The target is an Hpt domain-containing protein from Jannaschia, possibly just one domain of it: MIDTDRLAELESEIGAEDLGFIIAIYLEEADEMLARIDAGLSDEDHARALHFLRSGALNIGLRGVARASAELENSRDVSVPEETARLRTLLEESRVRLGTLLDAA

The starting antibody Fv, with its heavy chain (HC) and light chain (LC) each numbered sequentially, is: VH: EVQLQQSGAELVRPGASVKLSCTASGFNIFVTVIHWVKQRPEQGLEWIGRIFLLLGFIEYDPSFQGKATITADTSSNTAYLELSSLTSEDTAVYYCTRARSPTEQYFDYWGQGTSVTVSS VL: DIQMTQSPASLSASVGETVTITCRASGNIDKNLAWYQQKQGKSPQLLVYNADNLADGVPSRFSGSGSGTQYSLKINSLQPEDFGSYYCQHYDYSSTYTFGGGTKLEVK

Predicted starting complex, target first:
Amino acid sequence: MIDTDRLAELESEIGAEDLGFIIAIYLEEADEMLARIDAGLSDEDHARALHFLRSGALNIGLRGVARASAELENSRDVSVPEETARLRTLLEESRVRLGTLLDAA
Amino acid sequence: EVQLQQSGAELVRPGASVKLSCTASGFNIFVTVIHWVKQRPEQGLEWIGRIFLLLGFIEYDPSFQGKATITADTSSNTAYLELSSLTSEDTAVYYCTRARSPTEQYFDYWGQGTSVTVSS
Amino acid sequence: DIQMTQSPASLSASVGETVTITCRASGNIDKNLAWYQQKQGKSPQLLVYNADNLADGVPSRFSGSGSGTQYSLKINSLQPEDFGSYYCQHYDYSSTYTFGGGTKLEVK
């Protein structure tokens, strides 16, 4: 779900306050991107949206979101509502887990 | 020490394109928001757009959509501004600048500026 | 989007005078405002951040103030090196970035 080594690396580079803010920005933008996918995108823009979700998630240590986005990027065998529901669930679980980890620190 | 070193002056023809560079030292552009700002002769400052590589965000002021393309390369720690379909309205000094942090988006370091002159 | 109205557009003053430049925002910006100085032929330099915090190395004769929609930059006992242009800037990650129109401070 969460890459705690990656989070520690980022925190050492940018500080805890900025890390928390960056995570909040990613989660907000990811939700907006999922809304765009729900509204309908060209195949090209849909692939770009999934790439954005995967790349950002990897960079900030959201391992579960990154894996799901990568799987969907390679093969979208599910409907758009199923795709976005899966990603939203992972984003919510990640947000809850991050809240626990950042508060414990 | 923090520095932003911009590429040299450009003299270009109308209709051409130009790509300006901004190389950072003393900090990592991957985790920093880099902004571009335009200043025409004897005019004020106009925000062009920004890039935040960590999250993959690139944003433009609506008046620069289709005119400006912002990219960056982490391996060279360099941001780029490409201007297309140049006209006399694009004659200006172009600055790169960094936001102090993602939470405090004021510009604490500025490049020296690159003069672009569009003439026939 | 927040609009910034900076006044005056130009200002003439003598060395030793105290001057005040103002910026008005079209909505509450919660002190997310910076001031920049630009001397002729140079890049802008940060003077004040978060409305009232002086940047490192800025002389104490500069001060920022304000809250809500109205902000000011004050320069006490003007020095020869203070002439140039001044810009306010509202900053917020989730909105567009807006500079005030600038104030050209000239020697009288």
């Amino acid at each position: 779900m969460i890459d705690t080594d990656r989070l520690a690396e980022l925190e050492s580079e940018i500080g805890a306050e900025d890390l928390g803010f960056i995570i909040a920005i990613y989660l907000e933008e990811a939700d907006e991107m999922l809304a765009r996918i729900d509204a309908g995108l060209s195949d090209e823009d849909h692939a770009r949206a999934l790439h954005f979700l995967r790349s950002g998630a990897l960079n900030i240590g959201l391992r579960g979101v990154a894996r799901a986005s990568a799987e969907l990027e390679n093969s979208r065998d599910v409907s758009v509502p199923e795709e976005t529901a899966r990603l939203r669930t992972l984003l919510e679980e990640s947000r809850v887990r991050l809240g626990t980890l950042l508060d414990a620190a | 020490e923090v520095q932003l070193q911009q590429s040299g002056a450009e003299l270009v023809r109308p209709g051409a394109s130009v790509k300006l560079s901004c190389t950072a030292s003393g900090f990592n552009i991957f985790v920093t928001v880099i902004h571009w700002v335009k200043q025409r002769p004897e005019q004020g400052l106009e925000w062009i757009g920004r890039i935040f590589l960590l999250l993959g965000f690139i944003e433009y002021d609506p008046s620069f959509q289709g005119k400006a393309t912002i990219t960056a390369d982490t391996s060279s720690n360099t941001a780029y501004l490409e201007l297309s379909s140049l006209t006399s309205e694009d004659t200006a000094v172009y600055y790169c600048t960094r936001a102090r942090s993602p939470t405090e988006q004021y510009f604490d370091y500025w490049g020296q500026g690159t003069s672009v002159t569009v003439s026939s | 989007d927040i609009q910034m109205t900076q006044s005056p557009a130009s200002l003439s003053a003598s060395v030793g005078e105290t001057v005040t430049i103002t910026c008005r925002a079209s909505g509450n910006i919660d002190k997310n405002l910076a001031w920049y100085q630009q001397k002729q032929g140079k890049s802008p330099q940060l003077l004040v951040y978060n409305a009232d915090n002086l940047a490192d190395g800025v002389p104490s004769r500069f001060s920022g103030s304000g809250s809500g929609t109205q902000y000011s930059l004050k320069i006490n006992s003007l020095q020869p090196e203070d002439f140039g242009s001044y810009y306010c800037q509202h900053y917020d990650y989730s909105s567009t970035y807006t500079f005030g129109g600038g104030t050209k401070l000239e020697v009288k």

Every structure and effect described here comes from computer prediction rather than measurement.

The first mutant changes HC Phe52 to Pro and is predicted to diminish binding relative to the starting design, our initial template. This CDR-H2 phenylalanine rests against target Ile22, and with proline the model cannot place the antibody reliably. Proline probably both removes a hydrophobic contact and constrains the loop backbone.

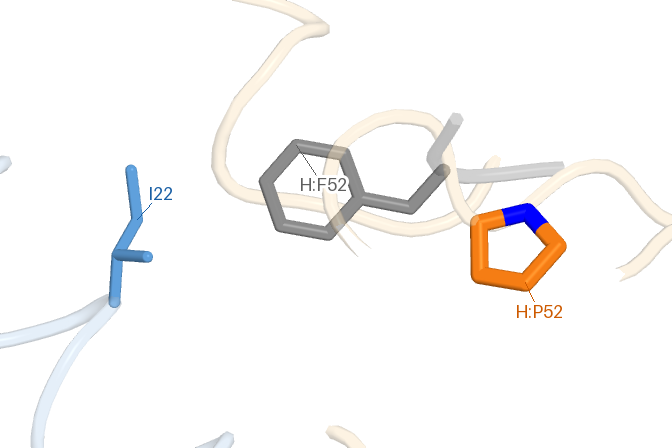
HC Phe52 to Pro near target Ile22, with the old side chain in gray, the new one in orange and the target in blue. Each close-up shows one of several predicted models, with close polar atoms joined by dashes; some don't hold up in repeat predictions, and the text doesn't count them.

Combining HC Phe52 to Pro with HC Ser101 to Asp is predicted to be very harmful. Ser101, in CDR-H3, only grazes target Asp18, and the mutant has no dependable binding mode. The proline alone costs less, so the aspartate appears to add damage, plausibly by bringing one negative charge up to another.

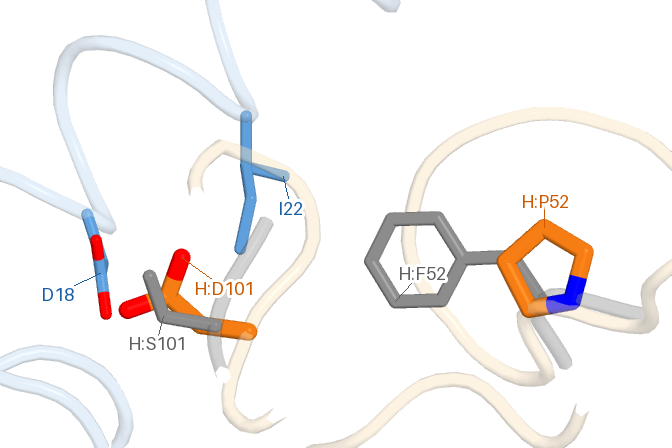
HC Phe52 to Pro and Ser101 to Asp, overlaid on the template's pose with target Asp18 and Ile22.

With HC Ser101 to Asp and HC Thr103 to Ile, predicted binding falls sharply. Thr103 hydrogen-bonds to target Asp18 and touches target Phe21. Isoleucine has no hydroxyl to offer, and the new aspartate may repel Asp18. No convincing complex emerges, and the two effects cannot be separated.

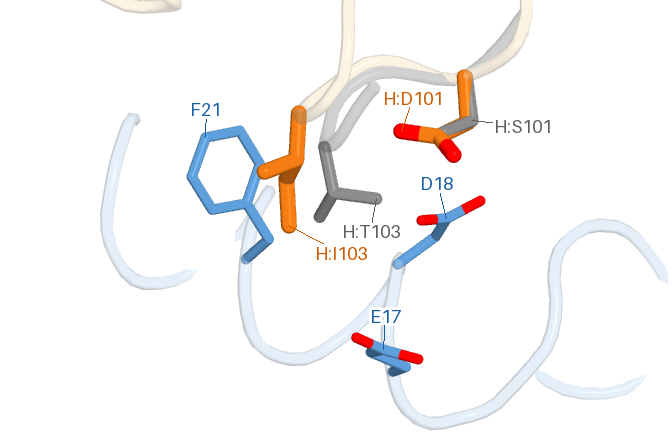
HC Ser101 to Asp and Thr103 to Ile, overlaid on the template's pose with target Glu17, Asp18 and Phe21.

HC Leu54 to Asp is predicted to diminish binding severely. This CDR-H2 leucine lies against target Ile22 and Asn59, and its backbone hydrogen-bonds to Asn59. The single edit is enough to leave the docking uncertain, likely because a carboxylate is costly to bury beside an isoleucine.

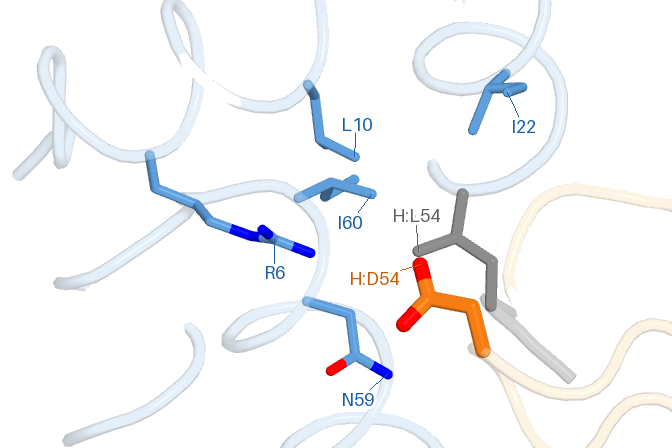
HC Leu54 to Asp, overlaid on the template's pose among target Leu10, Ile22, Asn59 and Ile60.

Changing HC Leu54 to Gly along with HC Leu55 to Gln is also predicted to be highly harmful. Leu55 covers target Ile22, Ile25 and Tyr26, so the two leucines form a continuous hydrophobic surface. Removing one side chain and making the other polar presumably dismantles it, and the model finds no trustworthy placement.

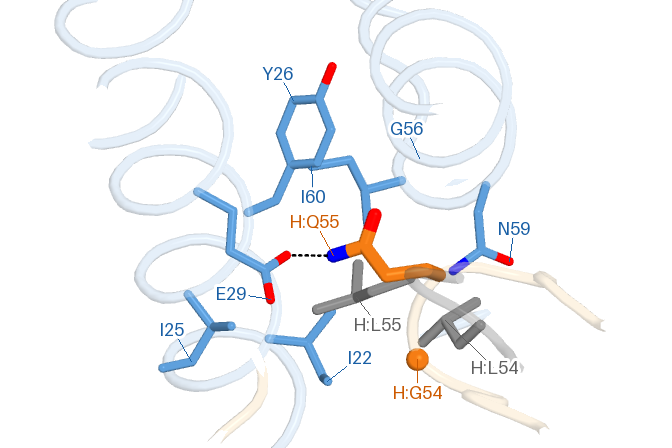
HC Leu54 to Gly and Leu55 to Gln near target Ile22, Ile25, Tyr26 and Asn59.

HC Ile29 to Val is predicted to be harmless, with no real gain either. Neither residue makes a lasting target contact from this CDR-H1 position, and valine keeps the branched, nonpolar character. The template is still the starting design.

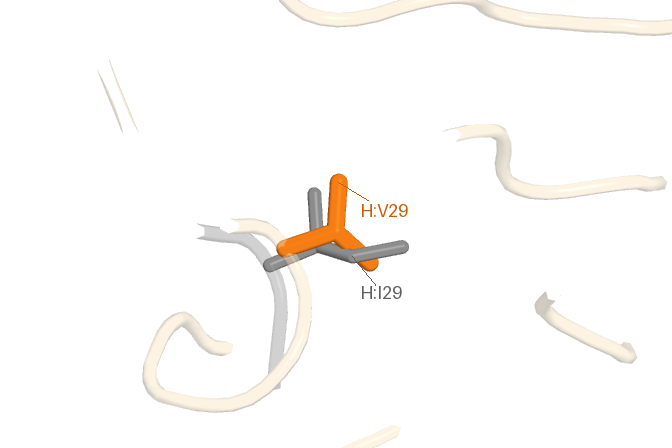
HC Ile29 to Val, with no target residue near enough to show.

Together, HC Ala99 to Gly and HC Thr103 to Ser are predicted to boost binding. Position 99 has no consistent target contact either way, while Ser103 keeps threonine's hydrogen bond to target Asp18 and its contact with Phe21. The contacts therefore don't explain the gain. Smaller residues may let CDR-H3 settle more comfortably, but neither edit can be credited alone. Both enter the template.

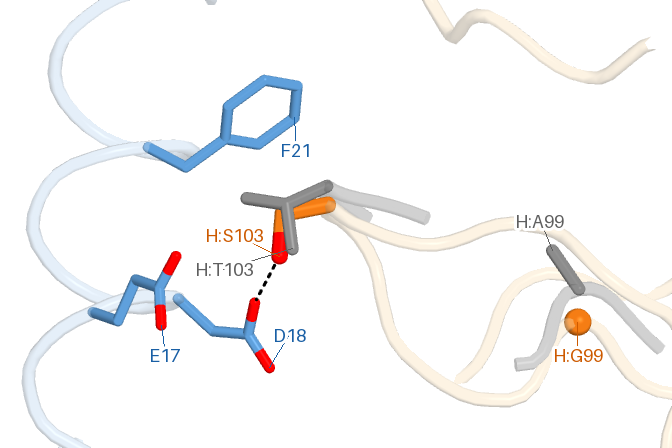
HC Ala99 to Gly and Thr103 to Ser, shown with target Glu17, Asp18 and Phe21.

The next mutant carries HC Phe57 to Tyr and HC Pro102 to Phe, and it is predicted to be very harmful. Phe57, in CDR-H2, meets target Ile25, Glu29 and Phe52, while Pro102, in CDR-H3, nestles against target Asp18, Phe21 and Ile22. With both enlarged, no reliable complex forms in the model. Replacing a compact, loop-shaping proline with a bulky ring is the more drastic change, though the added hydroxyl at 57 could also matter.

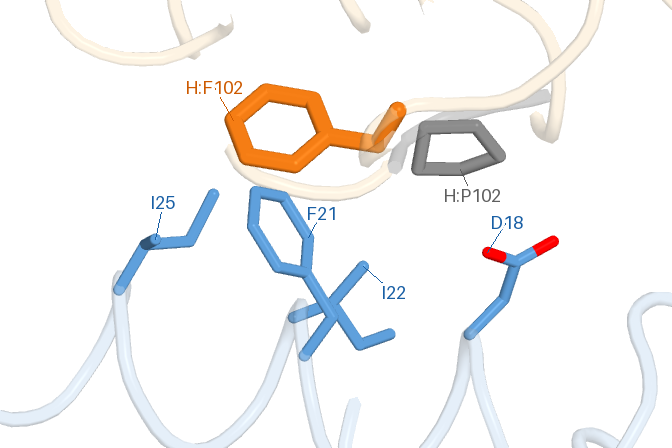
HC Pro102 to Phe, overlaid on the template's pose with target Asp18, Phe21, Ile22 and Ile25.

For HC Leu55 to Met, the prediction is diminished binding. Leucine touches target Ile22, Ile25 and Tyr26, whereas methionine touches target Tyr26, Glu29 and Phe52, with the antibody docked differently. Hydrophobicity alone seems insufficient here, and leucine's branched shape may fit the two isoleucines better.

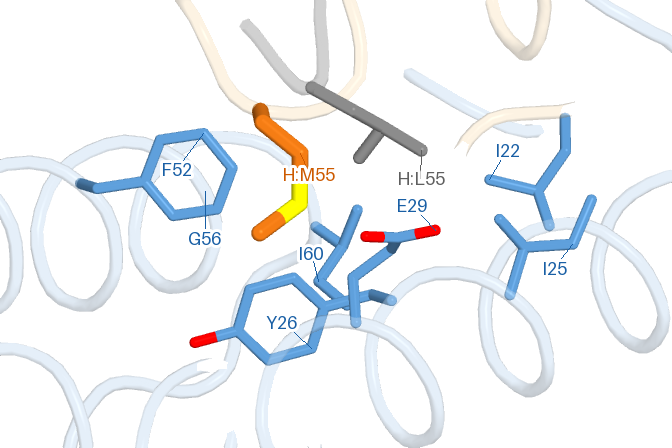
HC Leu55 to Met among target Ile22, Ile25, Tyr26, Glu29 and Phe52.

LC Ala55 to Lys is predicted to be neutral and is not kept. This CDR-L2 position has no sustained contact with the target before or after. The target is acidic, but a positive charge with no partner in reach apparently adds little.

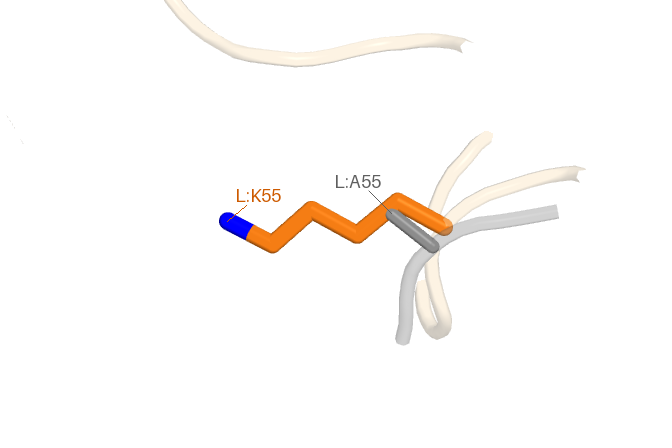
LC Ala55 to Lys, with no target residue close enough to draw.

Pairing HC Phe57 to Ala with LC Thr96 to Pro is predicted to be harmful. Where phenylalanine reaches target Ile25, Glu29 and Phe52, alanine only brushes Glu29. LC position 96 stays out of steady contact in both forms. The lost packing is the simplest explanation, although proline could also disturb CDR-L3.

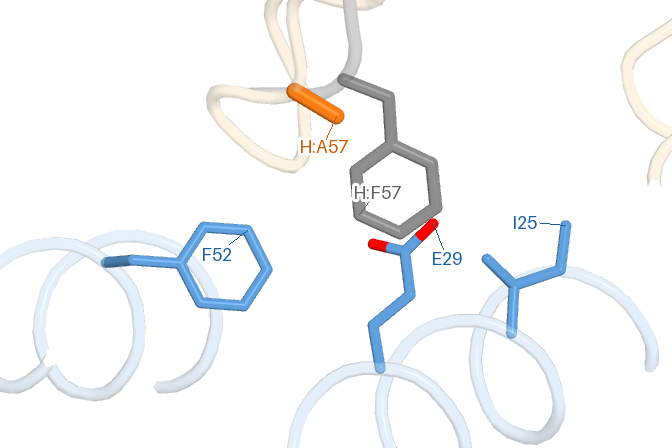
HC Phe57 to Ala beside target Ile25, Glu29 and Phe52.

HC Phe57 to Met is predicted to be helpful. Methionine keeps the contacts with target Ile25 and Glu29, though it drops the one with target Phe52 in this model, so extra contacts are not the reason. A flexible chain may follow the helix surface better than a rigid ring while still reaching much farther than alanine. Met57 joins the template.

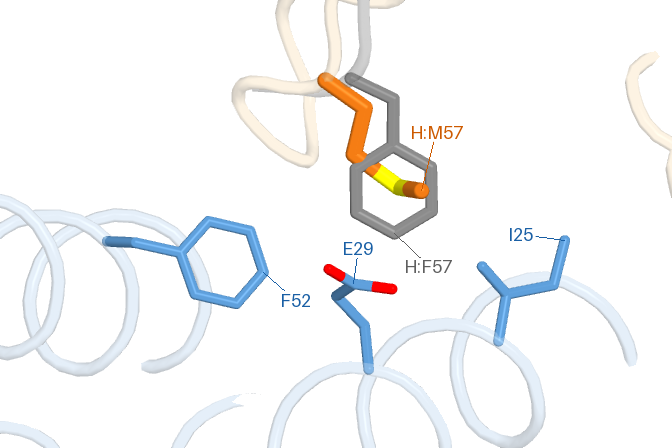
HC Phe57 to Met beside target Ile25, Glu29 and Phe52.

Predicted binding drops with LC Tyr93 to Gly. This CDR-L3 tyrosine lies across target Phe21 and Ile25, and glycine retains only a faint touch on Phe21. That suggests the light chain's cover of this hydrophobic patch matters, although glycine may also loosen the loop.

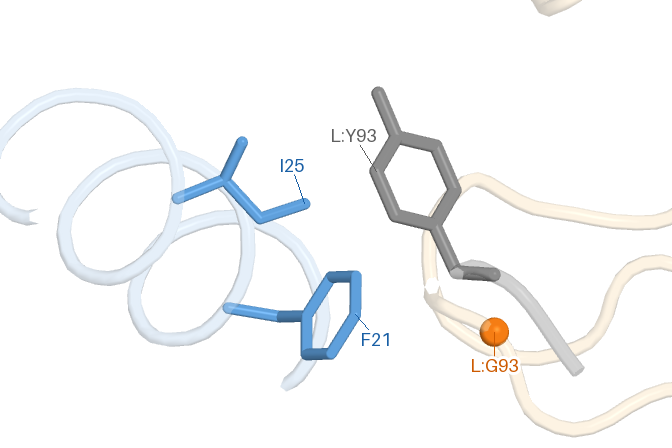
LC Tyr93 to Gly next to target Phe21 and Ile25.

HC Asn28 to Arg with HC Ser101 to Asn is predicted to leave binding about the same. In CDR-H1, a hydrogen bond to target Glu13 becomes a salt bridge, and Asn101 sits more fully against target Asp18 than serine does. Elsewhere, HC Leu55 gains a contact with target Ile22 while HC Leu54 loses one with target Leu10. These changes may offset each other, and the template stays. Asparagine's acceptance at 101 fits the idea that aspartate's problem is its charge.

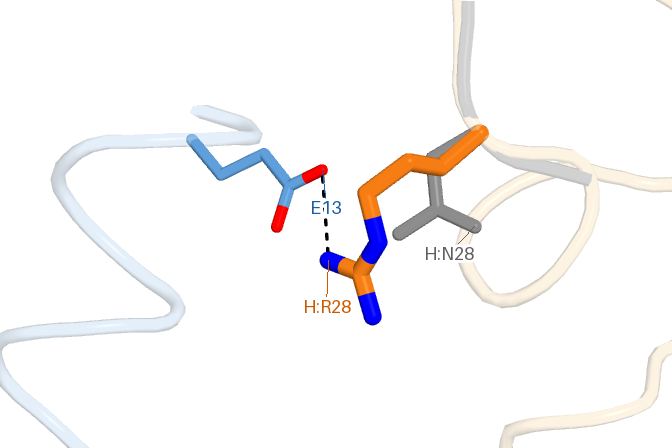
HC Asn28 to Arg beside target Glu13.

HC Pro102 to Glu is predicted to diminish binding. Glutamate still touches target Asp18 and Ile22, but it loses proline's contact with Phe21 and puts a negative charge close to Asp18. Repulsion, poorer packing and the loss of proline's rigidity could all contribute.

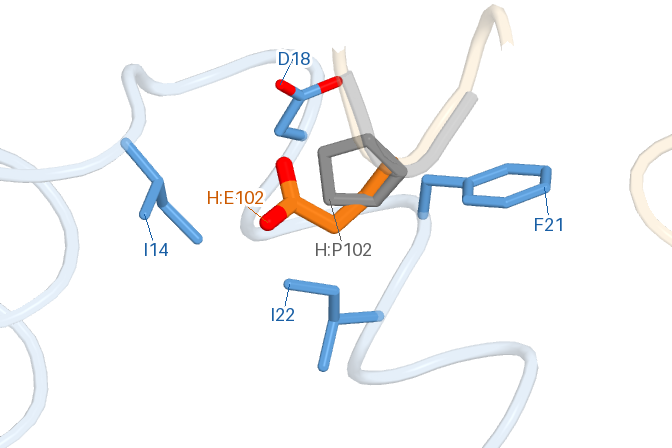
HC Pro102 to Glu among target Ile14, Asp18, Phe21 and Ile22.

A mutant with HC Asn28 to Arg and HC Ser103 to Asn is predicted to be harmless but no improvement, so it is not carried forward. Arg28 again forms a salt bridge with target Glu13, and HC Leu55 again picks up target Ile22. Asn103 stays against target Phe21 but gives up the side-chain and backbone hydrogen bonds that Ser103 makes to target Asp18. Either the gains and losses cancel or each is small.

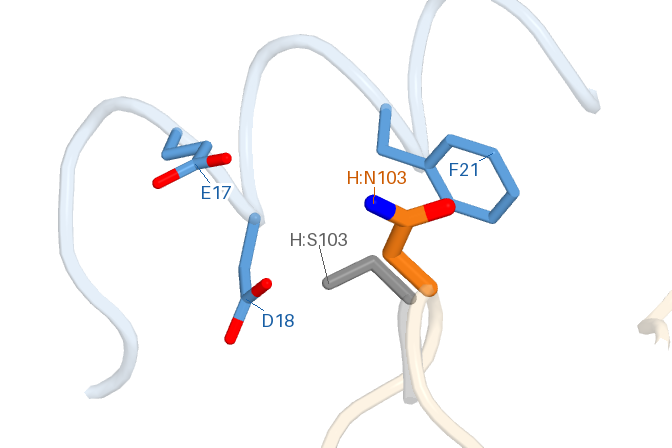
HC Ser103 to Asn near target Glu17, Asp18 and Phe21.

HC Leu54 to His together with LC Tyr93 to Ile is predicted to diminish binding greatly. In the template, Leu54 touches target Leu10, Ile22 and Asn59, and Tyr93 covers target Phe21 and Ile25. The mutant cannot be docked with confidence. A polar ring probably suits the leucine site poorly and isoleucine lacks tyrosine's reach, but their shares of the damage are unknown.

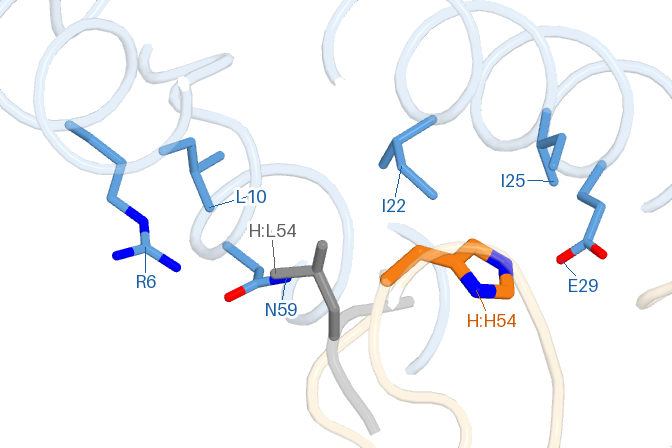
HC Leu54 to His among target Arg6, Leu10, Ile22 and Asn59.

LC Ser94 to Arg is predicted to boost binding. Serine makes no steady contact from this CDR-L3 position, whereas arginine lies along target Ile25 and forms a salt bridge with target Glu28. Its length probably lets it add both packing and a charge pair without giving up an existing interaction. This edit is kept.

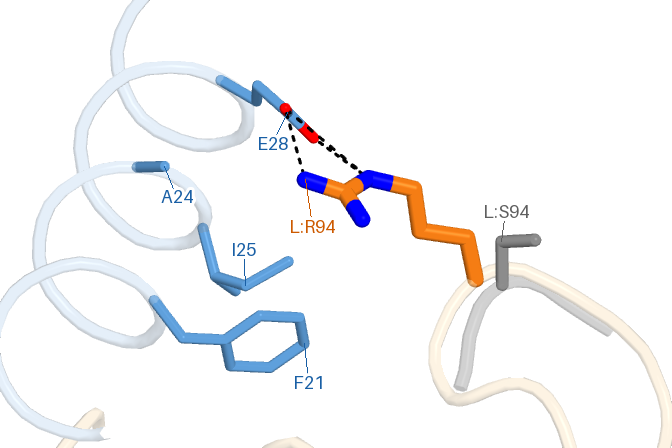
LC Ser94 to Arg with target Phe21, Ala24, Ile25 and Glu28.

That mutant is the best design overall, carrying HC Phe57 to Met, HC Ala99 to Gly, HC Thr103 to Ser and LC Ser94 to Arg. It is predicted to bind far better than the start, with a confidently modelled interface in which HC Met57 also reaches target Phe52.

The final sequence is: VH: EVQLQQSGAELVRPGASVKLSCTASGFNIFVTVIHWVKQRPEQGLEWIGRIFLLLGMIEYDPSFQGKATITADTSSNTAYLELSSLTSEDTAVYYCTRGRSPSEQYFDYWGQGTSVTVSS VL: DIQMTQSPASLSASVGETVTITCRASGNIDKNLAWYQQKQGKSPQLLVYNADNLADGVPSRFSGSGSGTQYSLKINSLQPEDFGSYYCQHYDYRSTYTFGGGTKLEVK

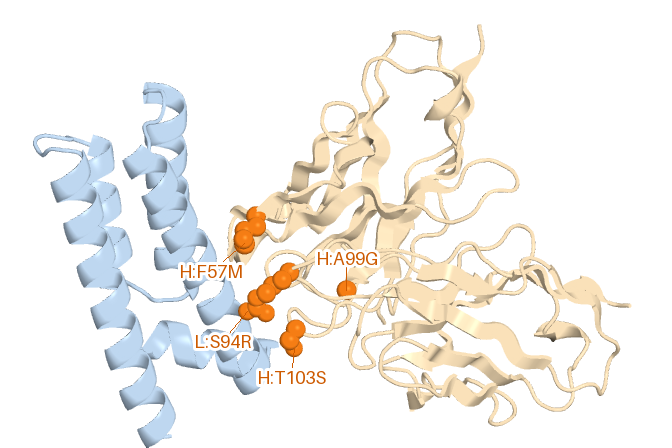
The whole final complex, with the target in pale blue, the binder in pale orange and the side chains that differ from the start as orange spheres.

For this target, the predictions favor close hydrophobic cover of the helical face bearing Phe21, Ile22, Ile25 and Tyr26. CDR-H2 supplies much of it through HC Phe52, the leucines at HC 54 and 55, and a long, flexible nonpolar residue at HC 57, with the backbone of 54 hydrogen-bonding to target Asn59. Compact HC Pro102 and aromatic LC Tyr93 cover target Phe21. HC Phe30 and Val31 add contacts with target Asn59, Glu13 and Ile14, though they remain untested.

Around that core, the predictions favor polar partners for the target's acidic residues: a small hydroxyl side chain at HC 103 for Asp18, in the best design accompanied by glycine at HC 99, and arginine at LC 94 for Glu28. Positive charge is not rewarded everywhere, since lysine at LC 55 and both mutants with arginine at HC 28 bring no predicted gain. The things to avoid are acidic residues near target Asp18, polar replacements for the CDR-H2 leucines, proline at HC 52, stripping back the side chains that cover target Ile25 and, more tentatively, extra bulk at HC 102.